Fitting a nanobody to a DUF7662 domain

How does a protein grip a surface where greasy and charged side chains lie side by side? Covering the hydrocarbon is rewarding, but taking water from a charge is costly unless a partner replaces it. This site on a DUF7662 domain-containing protein from Alphaproteobacteria poses that problem, with tyrosine, leucine and isoleucine set among arginines and acids.

The target sequence is: MSAPRYARLRAYLAGLEGDPATLTFETIEEIVGGELPEAARADEDWWSNEPGQIVRRQTEGWLDAGYIVADVDLERGVARFVED

The starting nanobody is: QVQLVESGGGSVQPGESLRLSCQASGRFRGMLITAWYRQAPGKQRELVARIFIGDYTNYGDSAWGRFTISRDNTRNTVYLQMTSLNVEDTAVYYCNGLFVSPVNPASIERYWGRGTQVTVSS

Here is the predicted structure of the unmutated complex.
């Protein structure tokens, strides 16, 4: 079964119907229903759009909605999502 | 269980305004997306407006420029302010919401209200 927390992010982004969104990490945590892992707050690579050989649960949250992360600012704690 | 209750519908004349309310009650953790839809007799249900957690909004074609969706987080209530109403706005307006489950924060649940009638006539 898919990862339910990132299915929420997928549903959220799909509802935007192509509009860009800049979401704070706090807002993303409200969407997914829990705290983001330390890697998300510390490592820009966690937000990478590359489909690796290893399943990345978080990319299901935006790639499957037709979005990519265009930018992440770890100091401000925001990620910007745009239509792919 | 979440219950959505619409209010504020009624009969008005063309050019007048109405404000619809959708109040969420019951057990939930968050209101991810709340939307207004409408359905006129003989027509398909259509999106009027959506509001997202994080304060983004989008609007259906029929509402653009005349209607405004907003949210009061302290009351778990979403509003639709409708202005410049015309006879084509006559419909049943439905609230729809996508909510986080109170028992399983990984689960999302969709609920519909019963609707409120808006009638615009001379």
């Amino acid at each position: 079964m898919s990862a339910p927390r990132y299915a929420r992010l997928r549903a959220y982004l799909a509802g935007l119907e192509g509009d860009p969104a800049t979401l704070t990490f706090e807002t993303i945590e409200e969407i997914v229903g829990g705290e983001l892992p330390e890697a998300a707050r510390a490592d820009e690579d966690w937000w990478s759009n590359e489909p690796g050989q290893i399943v990345r649960r978080q990319t299901e949250g935006w790639l499957d909605a037709g979005y990519i992360v265009a930018d992440v600012d770890l100091e401000r704690g925001v990620a910007r999502f745009v239509e792919d | 269980q979440v219950q959505l209750v619409e209010s504020g519908g009624g009969s008005v004349q063309p050019g007048e305004s109405l404000r619809l309310s959708c109040q969420a009650s019951g057990r939930f953790r968050g209101m991810l997306i709340t939307a207004w839809y409408r359905q006129a007799p003989g027509k398909q249900r259509e999106l009027v407006a959506r509001i997202f957690i994080g304060d983004y909004t989008n609007y259906g074609d029929s509402a653009w420029g005349r209607f405004t969706i907003s949210r009061d987080n302290t009351r778990n209530t979403v509003y639709l302010q409708m202005t410049s109403l015309n006879v084509e706005d006559t419909a049943v307006y439905y609230c729809n919401g996508l909510f986080v489950s109170p028992v399983n924060p990984a689960s999302i649940e969709r609920y519909w209200g019963r609707g409120t009638q808006v009638t615009v006539s001379s």

All structures and binding outcomes here are computer predictions, not measurements. Numbering runs sequentially along each chain, without an antibody scheme. Every mutation is in the binder, and each mutant is built from and compared with the best design so far, the reference.

What comes of combining Phe52Tyr, Val100Phe and Ile108Thr? Phe52 in CDR2 rests against the target's Tyr12, Gly15 and Leu16, while both CDR3 residues lean on its Arg8. The mutant is predicted to be neutral, and the reference stays. The binder shifts: Tyr52 keeps only target Leu16, Phe100 stays on Arg8, and Thr108 meets Ala11. Binder Arg50 trades its salt bridge from target Glu17 to Asp19, so gains and losses may cancel.

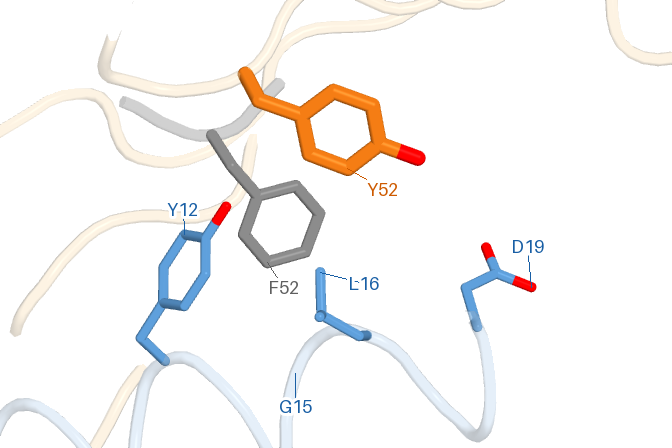
Phe52Tyr near Tyr12, Gly15 and Leu16, with the old side chain gray, the new one orange and target residues blue. These views use one predicted model apiece and draw its polar contacts as dashes; some don't hold up in repeat predictions, and the text doesn't count them.

What about Leu32Lys in CDR1 with Arg50Thr, Phe52Leu and Gly54Phe in CDR2? Leu32 touches target Arg8 and Ile31, Arg50 bonds to target Glu17 and the Gly15 backbone, Phe52 covers the Tyr12 patch, and Gly54 grazes the surface. This set is computed to be unfavorable and is dropped. No reliable bound structure emerges, so contacts cannot identify the cause.

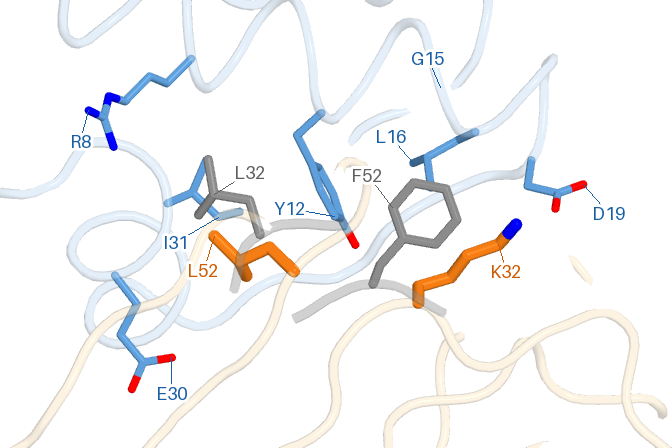
Phe52Leu and Leu32Lys with target Arg8, Tyr12, Leu16 and Ile31.

How does CDR3 respond to Ala106Asp and Ile108Val, where the old residues touch target Pro4 and Arg8, respectively? The pair is predicted to be beneficial and enters the reference. Asp106 forms a salt bridge with target Arg5, Val108 settles on Ala11, and binder Ile33 and Pro105 gain contacts with Gly15 and Arg5. Charge pairing is a plausible reason, though neither mutation is tested alone.

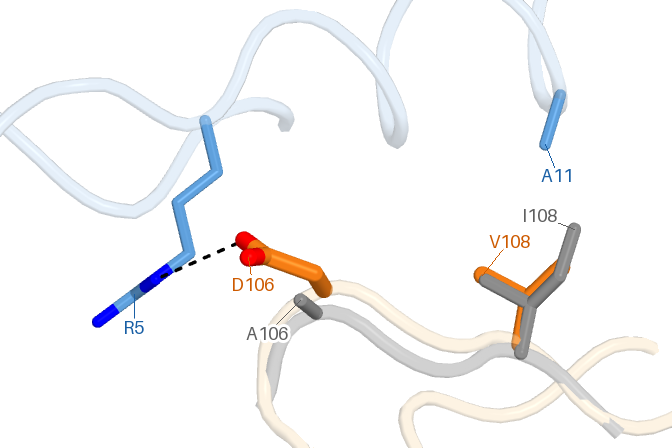
Ala106Asp and Ile108Val with target Arg5 and Ala11, the old binder overlaid on the new pose.

What does Ile53Thr do by itself? This CDR2 isoleucine nestles against the target's Tyr12, Glu30 and Ile31. The change is computed to be strongly unfavorable, leaving no dependable docking. Threonine keeps the branched shape but is smaller and carries a hydroxyl, which suggests that this spot needs hydrocarbon bulk.

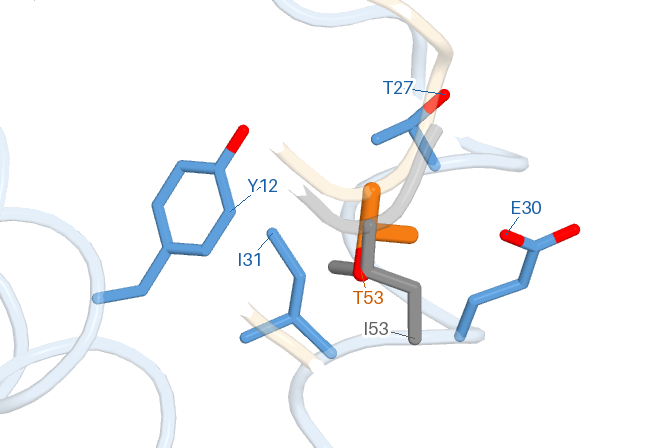
Ile53Thr with target Tyr12, Glu30 and Ile31.

And Tyr56Asp, replacing a CDR2 ring that lies on target Leu16 in the current reference? It is predicted to be highly deleterious, and the binder's placement becomes uncertain. A short, charged side chain probably cannot supply the ring's broad packing surface.

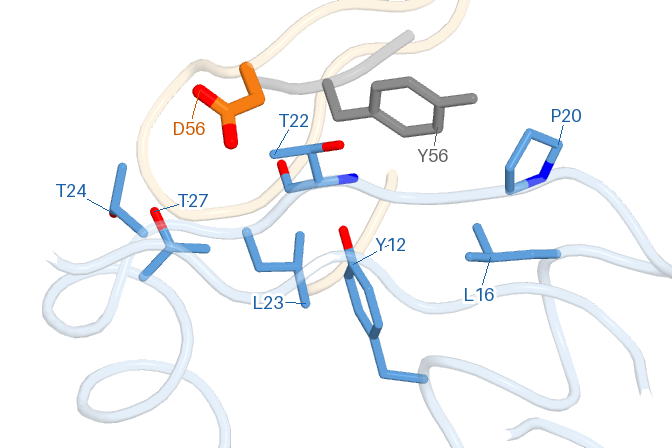
Tyr56Asp with target Leu16, Thr22 and Leu23.

What follows from Phe52Leu, Asn58His and Pro105Leu? Phe52 still covers target Tyr12, Gly15 and Leu16, Asn58 in CDR2 hydrogen-bonds to target Asp19, and Pro105 in CDR3 touches target Arg5 and makes a backbone hydrogen bond with Arg8. Computed to be favorable, the trio is carried forward. Leu52 holds Tyr12 and Leu16, and Leu105 preserves proline's contacts. His58 keeps the Asp19 bond, packs against Leu16 and Asp19, and bonds to the target's Pro20 backbone, while framework Tyr37 gains a hydrogen bond to target Glu17. Histidine's wider reach may help, but the credit belongs to the group.

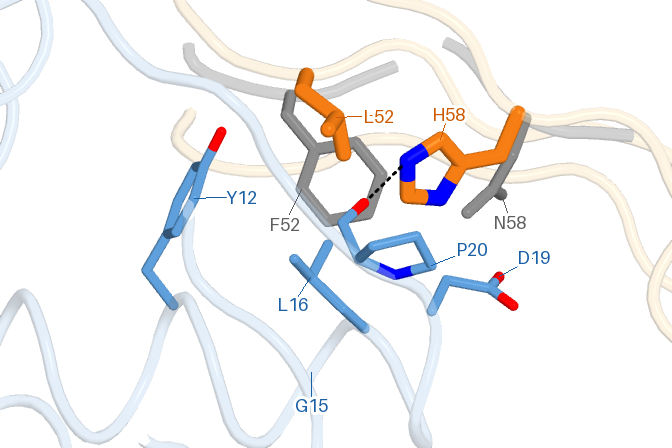
Phe52Leu and Asn58His with target Tyr12, Leu16, Asp19 and Pro20.

Where do Leu52Tyr, Ile53Asn and Asp106Trp lead? The first two positions share target Tyr12, and Asp106 pairs with target Arg5. The mutant is predicted to be severely deleterious and has no convincing bound arrangement. Losing both a nonpolar contact and a charge pair could explain it.

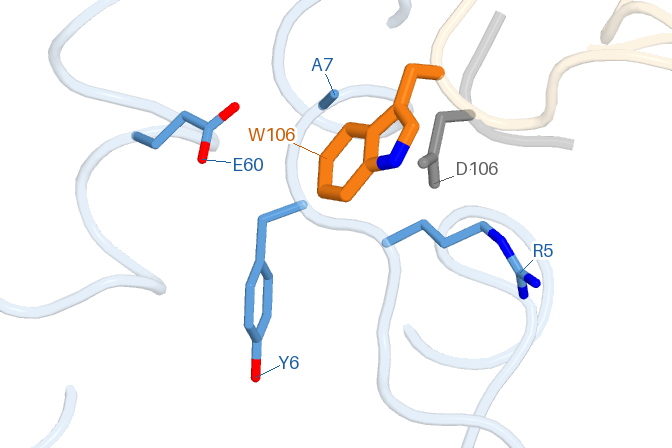
Asp106Trp overlaid on the reference pose, near target Arg5, Tyr6 and Ala7.

What if Ile53Asn comes alone, changing only the residue against target Tyr12, Glu30 and Ile31? This too is computed to be very unfavorable, with no trustworthy complex. Asparagine is near isoleucine in size but polar, reinforcing the inference drawn from threonine.

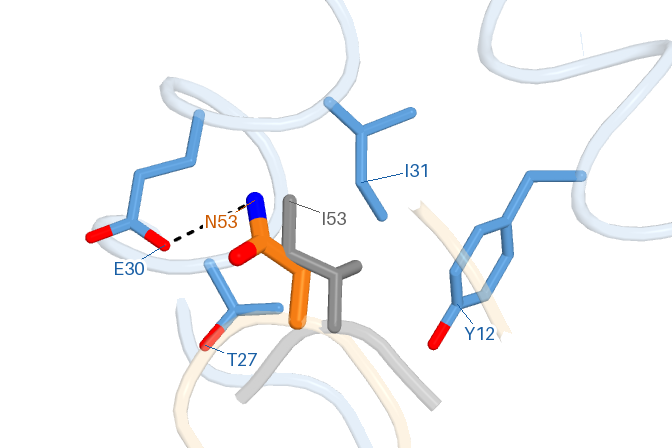
Ile53Asn with target Tyr12, Glu30 and Ile31.

How do Arg50Tyr, Ile53Lys and Tyr56Asn fare? Arg50 now bridges target Glu17 and Asp19 and contacts Leu16, Ile53 occupies its usual patch, and Tyr56 lies on target Leu23 and Thr27. Together they are predicted to be strongly deleterious. The binder finds no clear seat, perhaps because salt bridges vanish while a charge lands on a nonpolar patch.

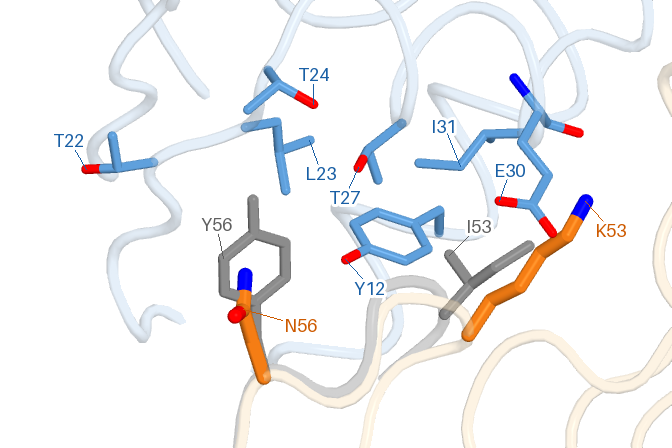
Ile53Lys and Tyr56Asn overlaid on the reference pose, near target Tyr12, Leu23, Thr27 and Ile31.

What of Leu52Thr, Tyr56Asn and Leu98Arg? Leu52 meets target Tyr12 and Leu16, Tyr56 meets Leu23 and Thr27, and Leu98 in CDR3 just brushes Ala11 and Tyr12. The combination is computed to be highly unfavorable, and its geometry is unresolved. Each mutation makes a packing residue more polar, so any could contribute.

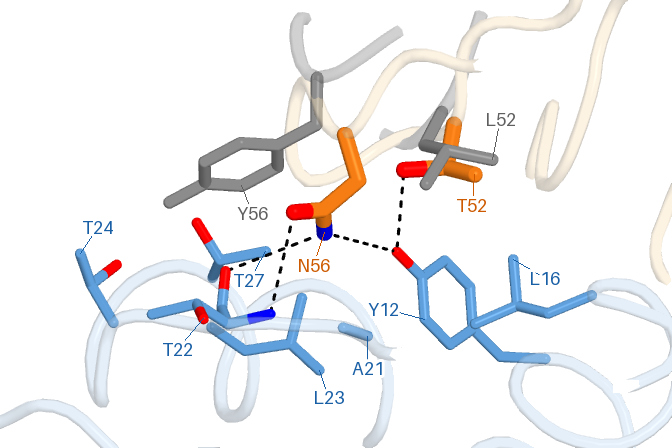
Tyr56Asn and Leu52Thr with target Tyr12, Leu16, Leu23 and Thr27.

Which way do Leu32Met, Arg50Ile, Val100Thr and Asp106Ser tip the balance? Leu32 skims target Arg8 and Tyr12, Val100 rests on Arg8, and Arg50 and Asp106 hold their salt bridges. The result is predicted to be severely deleterious, without a credible docked structure. Removing the partners of target Glu17, Asp19 and Arg5 is a likely cause, though not an isolated one.

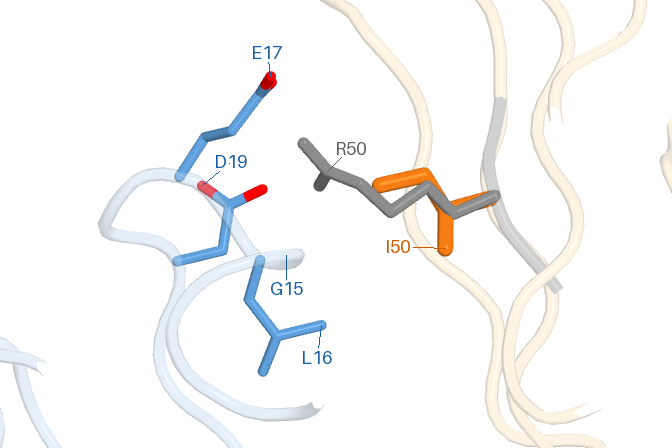
Arg50Ile overlaid on the reference pose, near target Leu16, Glu17 and Asp19.

What happens with Leu52Ile, His58Met, Val100Ile and Leu105Phe, all hydrophobic replacements? Leu52 and His58 engage the target from Tyr12 to Pro20, while Val100 and Leu105 lie along its Arg8 and Arg5. The set is computed to be strongly unfavorable, and no binding mode is well defined. Methionine cannot reproduce histidine's hydrogen bonds, and the other shape changes may matter too.

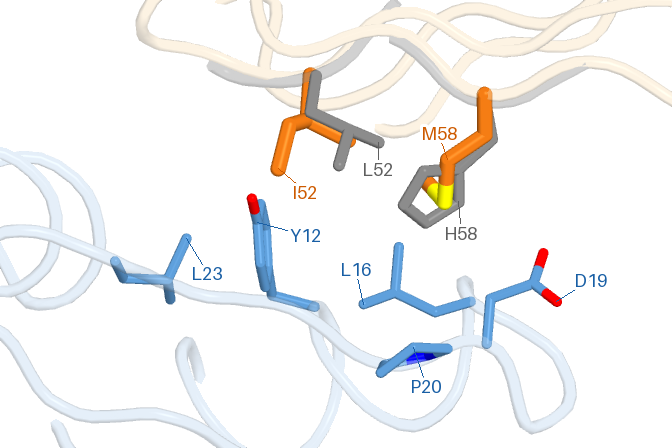
His58Met and Leu52Ile overlaid on the reference pose, near target Tyr12, Leu16, Asp19 and Pro20.

How about Ile53Gln, Tyr56Arg, Leu105Phe and Asp106Asn? The old CDR2 residues cover the target around Tyr12, Leu23 and Ile31, and both CDR3 residues contact its Arg5. Predicted to be highly deleterious, this mutant cannot be placed reliably. Added polarity at position 53 and a lost charge at 106 are reasonable suspects.

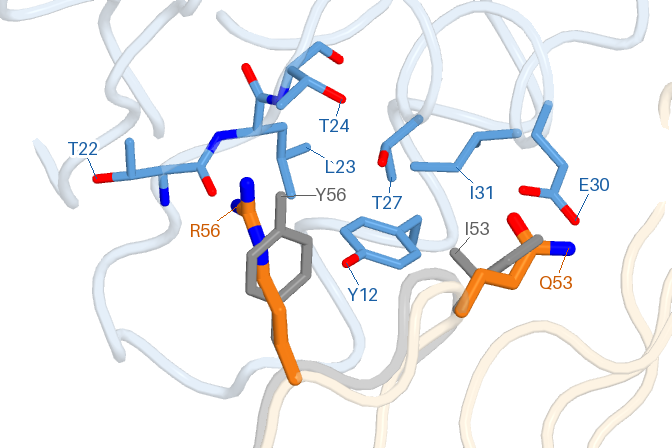
Tyr56Arg and Ile53Gln overlaid on the reference pose, near target Tyr12, Leu23, Thr27 and Ile31.

What should we expect of Gly30Leu, at a CDR1 glycine with no lasting target contact? It is computed to be strongly favorable and joins the reference. Leu30 only grazes target Arg8, Glu30 and Ile31, while binder Leu32 gains packing on that isoleucine and Tyr56 loses target Thr27. These modest changes hardly explain so large an effect; leucine may influence the loop's conformation.

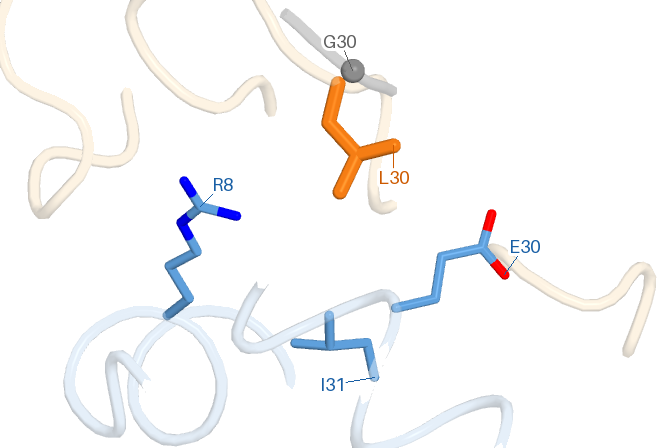
Gly30Leu with target Arg8, Glu30 and Ile31.

What do Leu30Val, Leu32Phe, Ile53Phe and Leu105Glu bring? Leu30 sits at the rim, Leu32 and Ile53 share target Tyr12 and Ile31, and Leu105 contacts target Arg5 and Arg8. The mutant is predicted to be strongly deleterious, with no settled orientation. The new rings may crowd one patch, although the other mutations could equally be responsible.

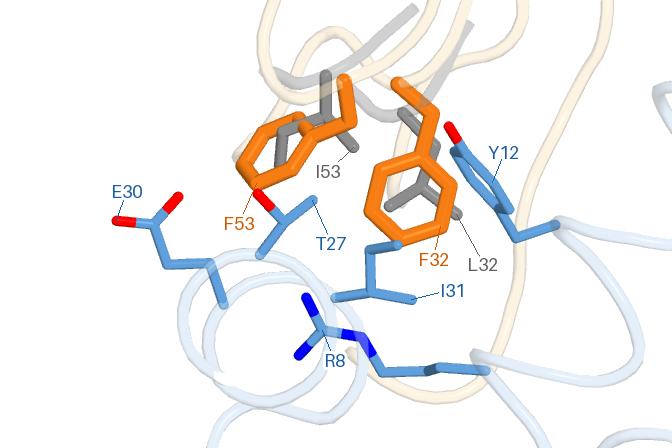
Ile53Phe and Leu32Phe with target Arg8, Tyr12, Glu30 and Ile31.

How do Arg29Ser, Met31Ile, Gly54Asp and Pro102Ala play out? They span all three CDRs, yet Arg29 merely brushes target Arg8 and the others make no persistent contact. The group is predicted to be beneficial and is kept. Asp54 now rests on target Thr27, while the other new residues have no steady partner. Binder Tyr56 loses target Leu23, and His58 loses Leu16 and Pro20, so the contacts leave the gain unexplained.

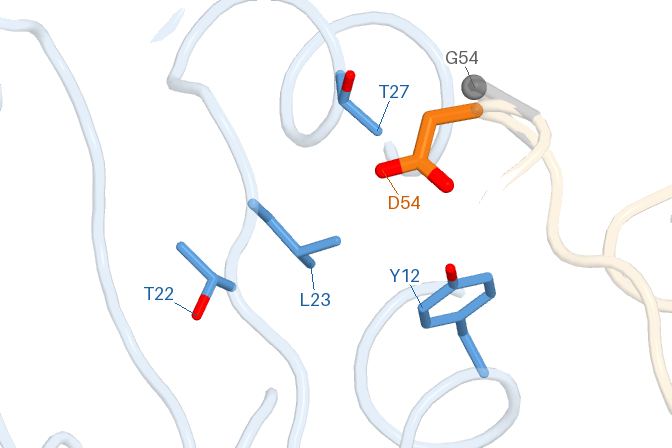
Gly54Asp with target Tyr12, Leu23 and Thr27.

What does Leu52Ile do alone, exchanging isomers against target Tyr12 and Leu16? It is computed to be very unfavorable and is discarded. Ile52 keeps Tyr12 but loses Leu16. Branching closer to the backbone probably stops it spanning both, as leucine and phenylalanine can.

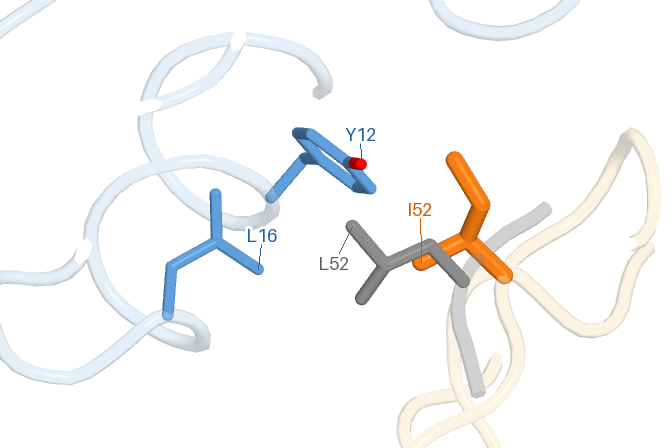
Leu52Ile with target Tyr12 and Leu16.

The best design carries Arg29Ser, Gly30Leu, Met31Ile, Phe52Leu, Gly54Asp, Asn58His, Pro102Ala, Pro105Leu, Ala106Asp and Ile108Val, and its predicted binding is far better than that of the start.

Its sequence is: QVQLVESGGGSVQPGESLRLSCQASGRFSLILITAWYRQAPGKQRELVARILIDDYTHYGDSAWGRFTISRDNTRNTVYLQMTSLNVEDTAVYYCNGLFVSAVNLDSVERYWGRGTQVTVSS

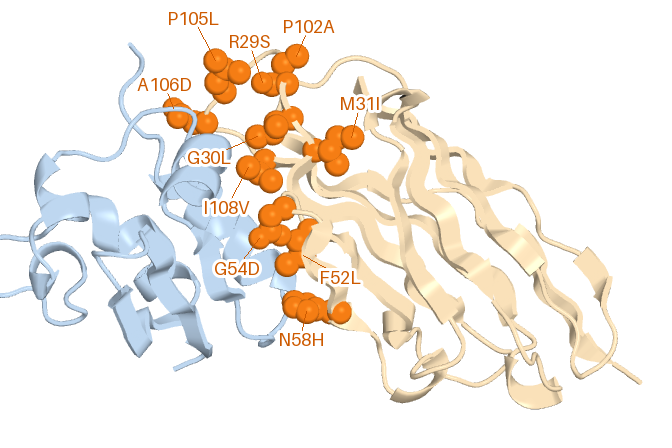
The final complex, with the target pale blue, the binder pale orange and side chains that differ from the start as orange spheres.

What, then, does this target want? The predictions favor an aliphatic center, with binder Leu32, Ile33, Leu52 and Ile53 covering target Tyr12, Leu16 and Ile31, and leucine rather than glycine nearby at binder position 30. Around it they favor matched polar partners: Arg50 for target Glu17 and Asp19, hydrogen bonds from Tyr37 and His58 to those acids, and Asp106 for target Arg5. Binder Val100, Leu105 and Val108 add nonpolar packing along the target's arginines. Support for these outer positions comes from modelled contacts and grouped mutations, so it is less direct.

The clearest things to avoid are polar residues at binder position 53, isoleucine at 52 and aspartate at 56, even though Tyr56 ends without a steady contact. Mutants that remove the salt bridges also fare poorly. The predictions favor keeping the charges paired and matching the center in shape as well as hydrophobicity.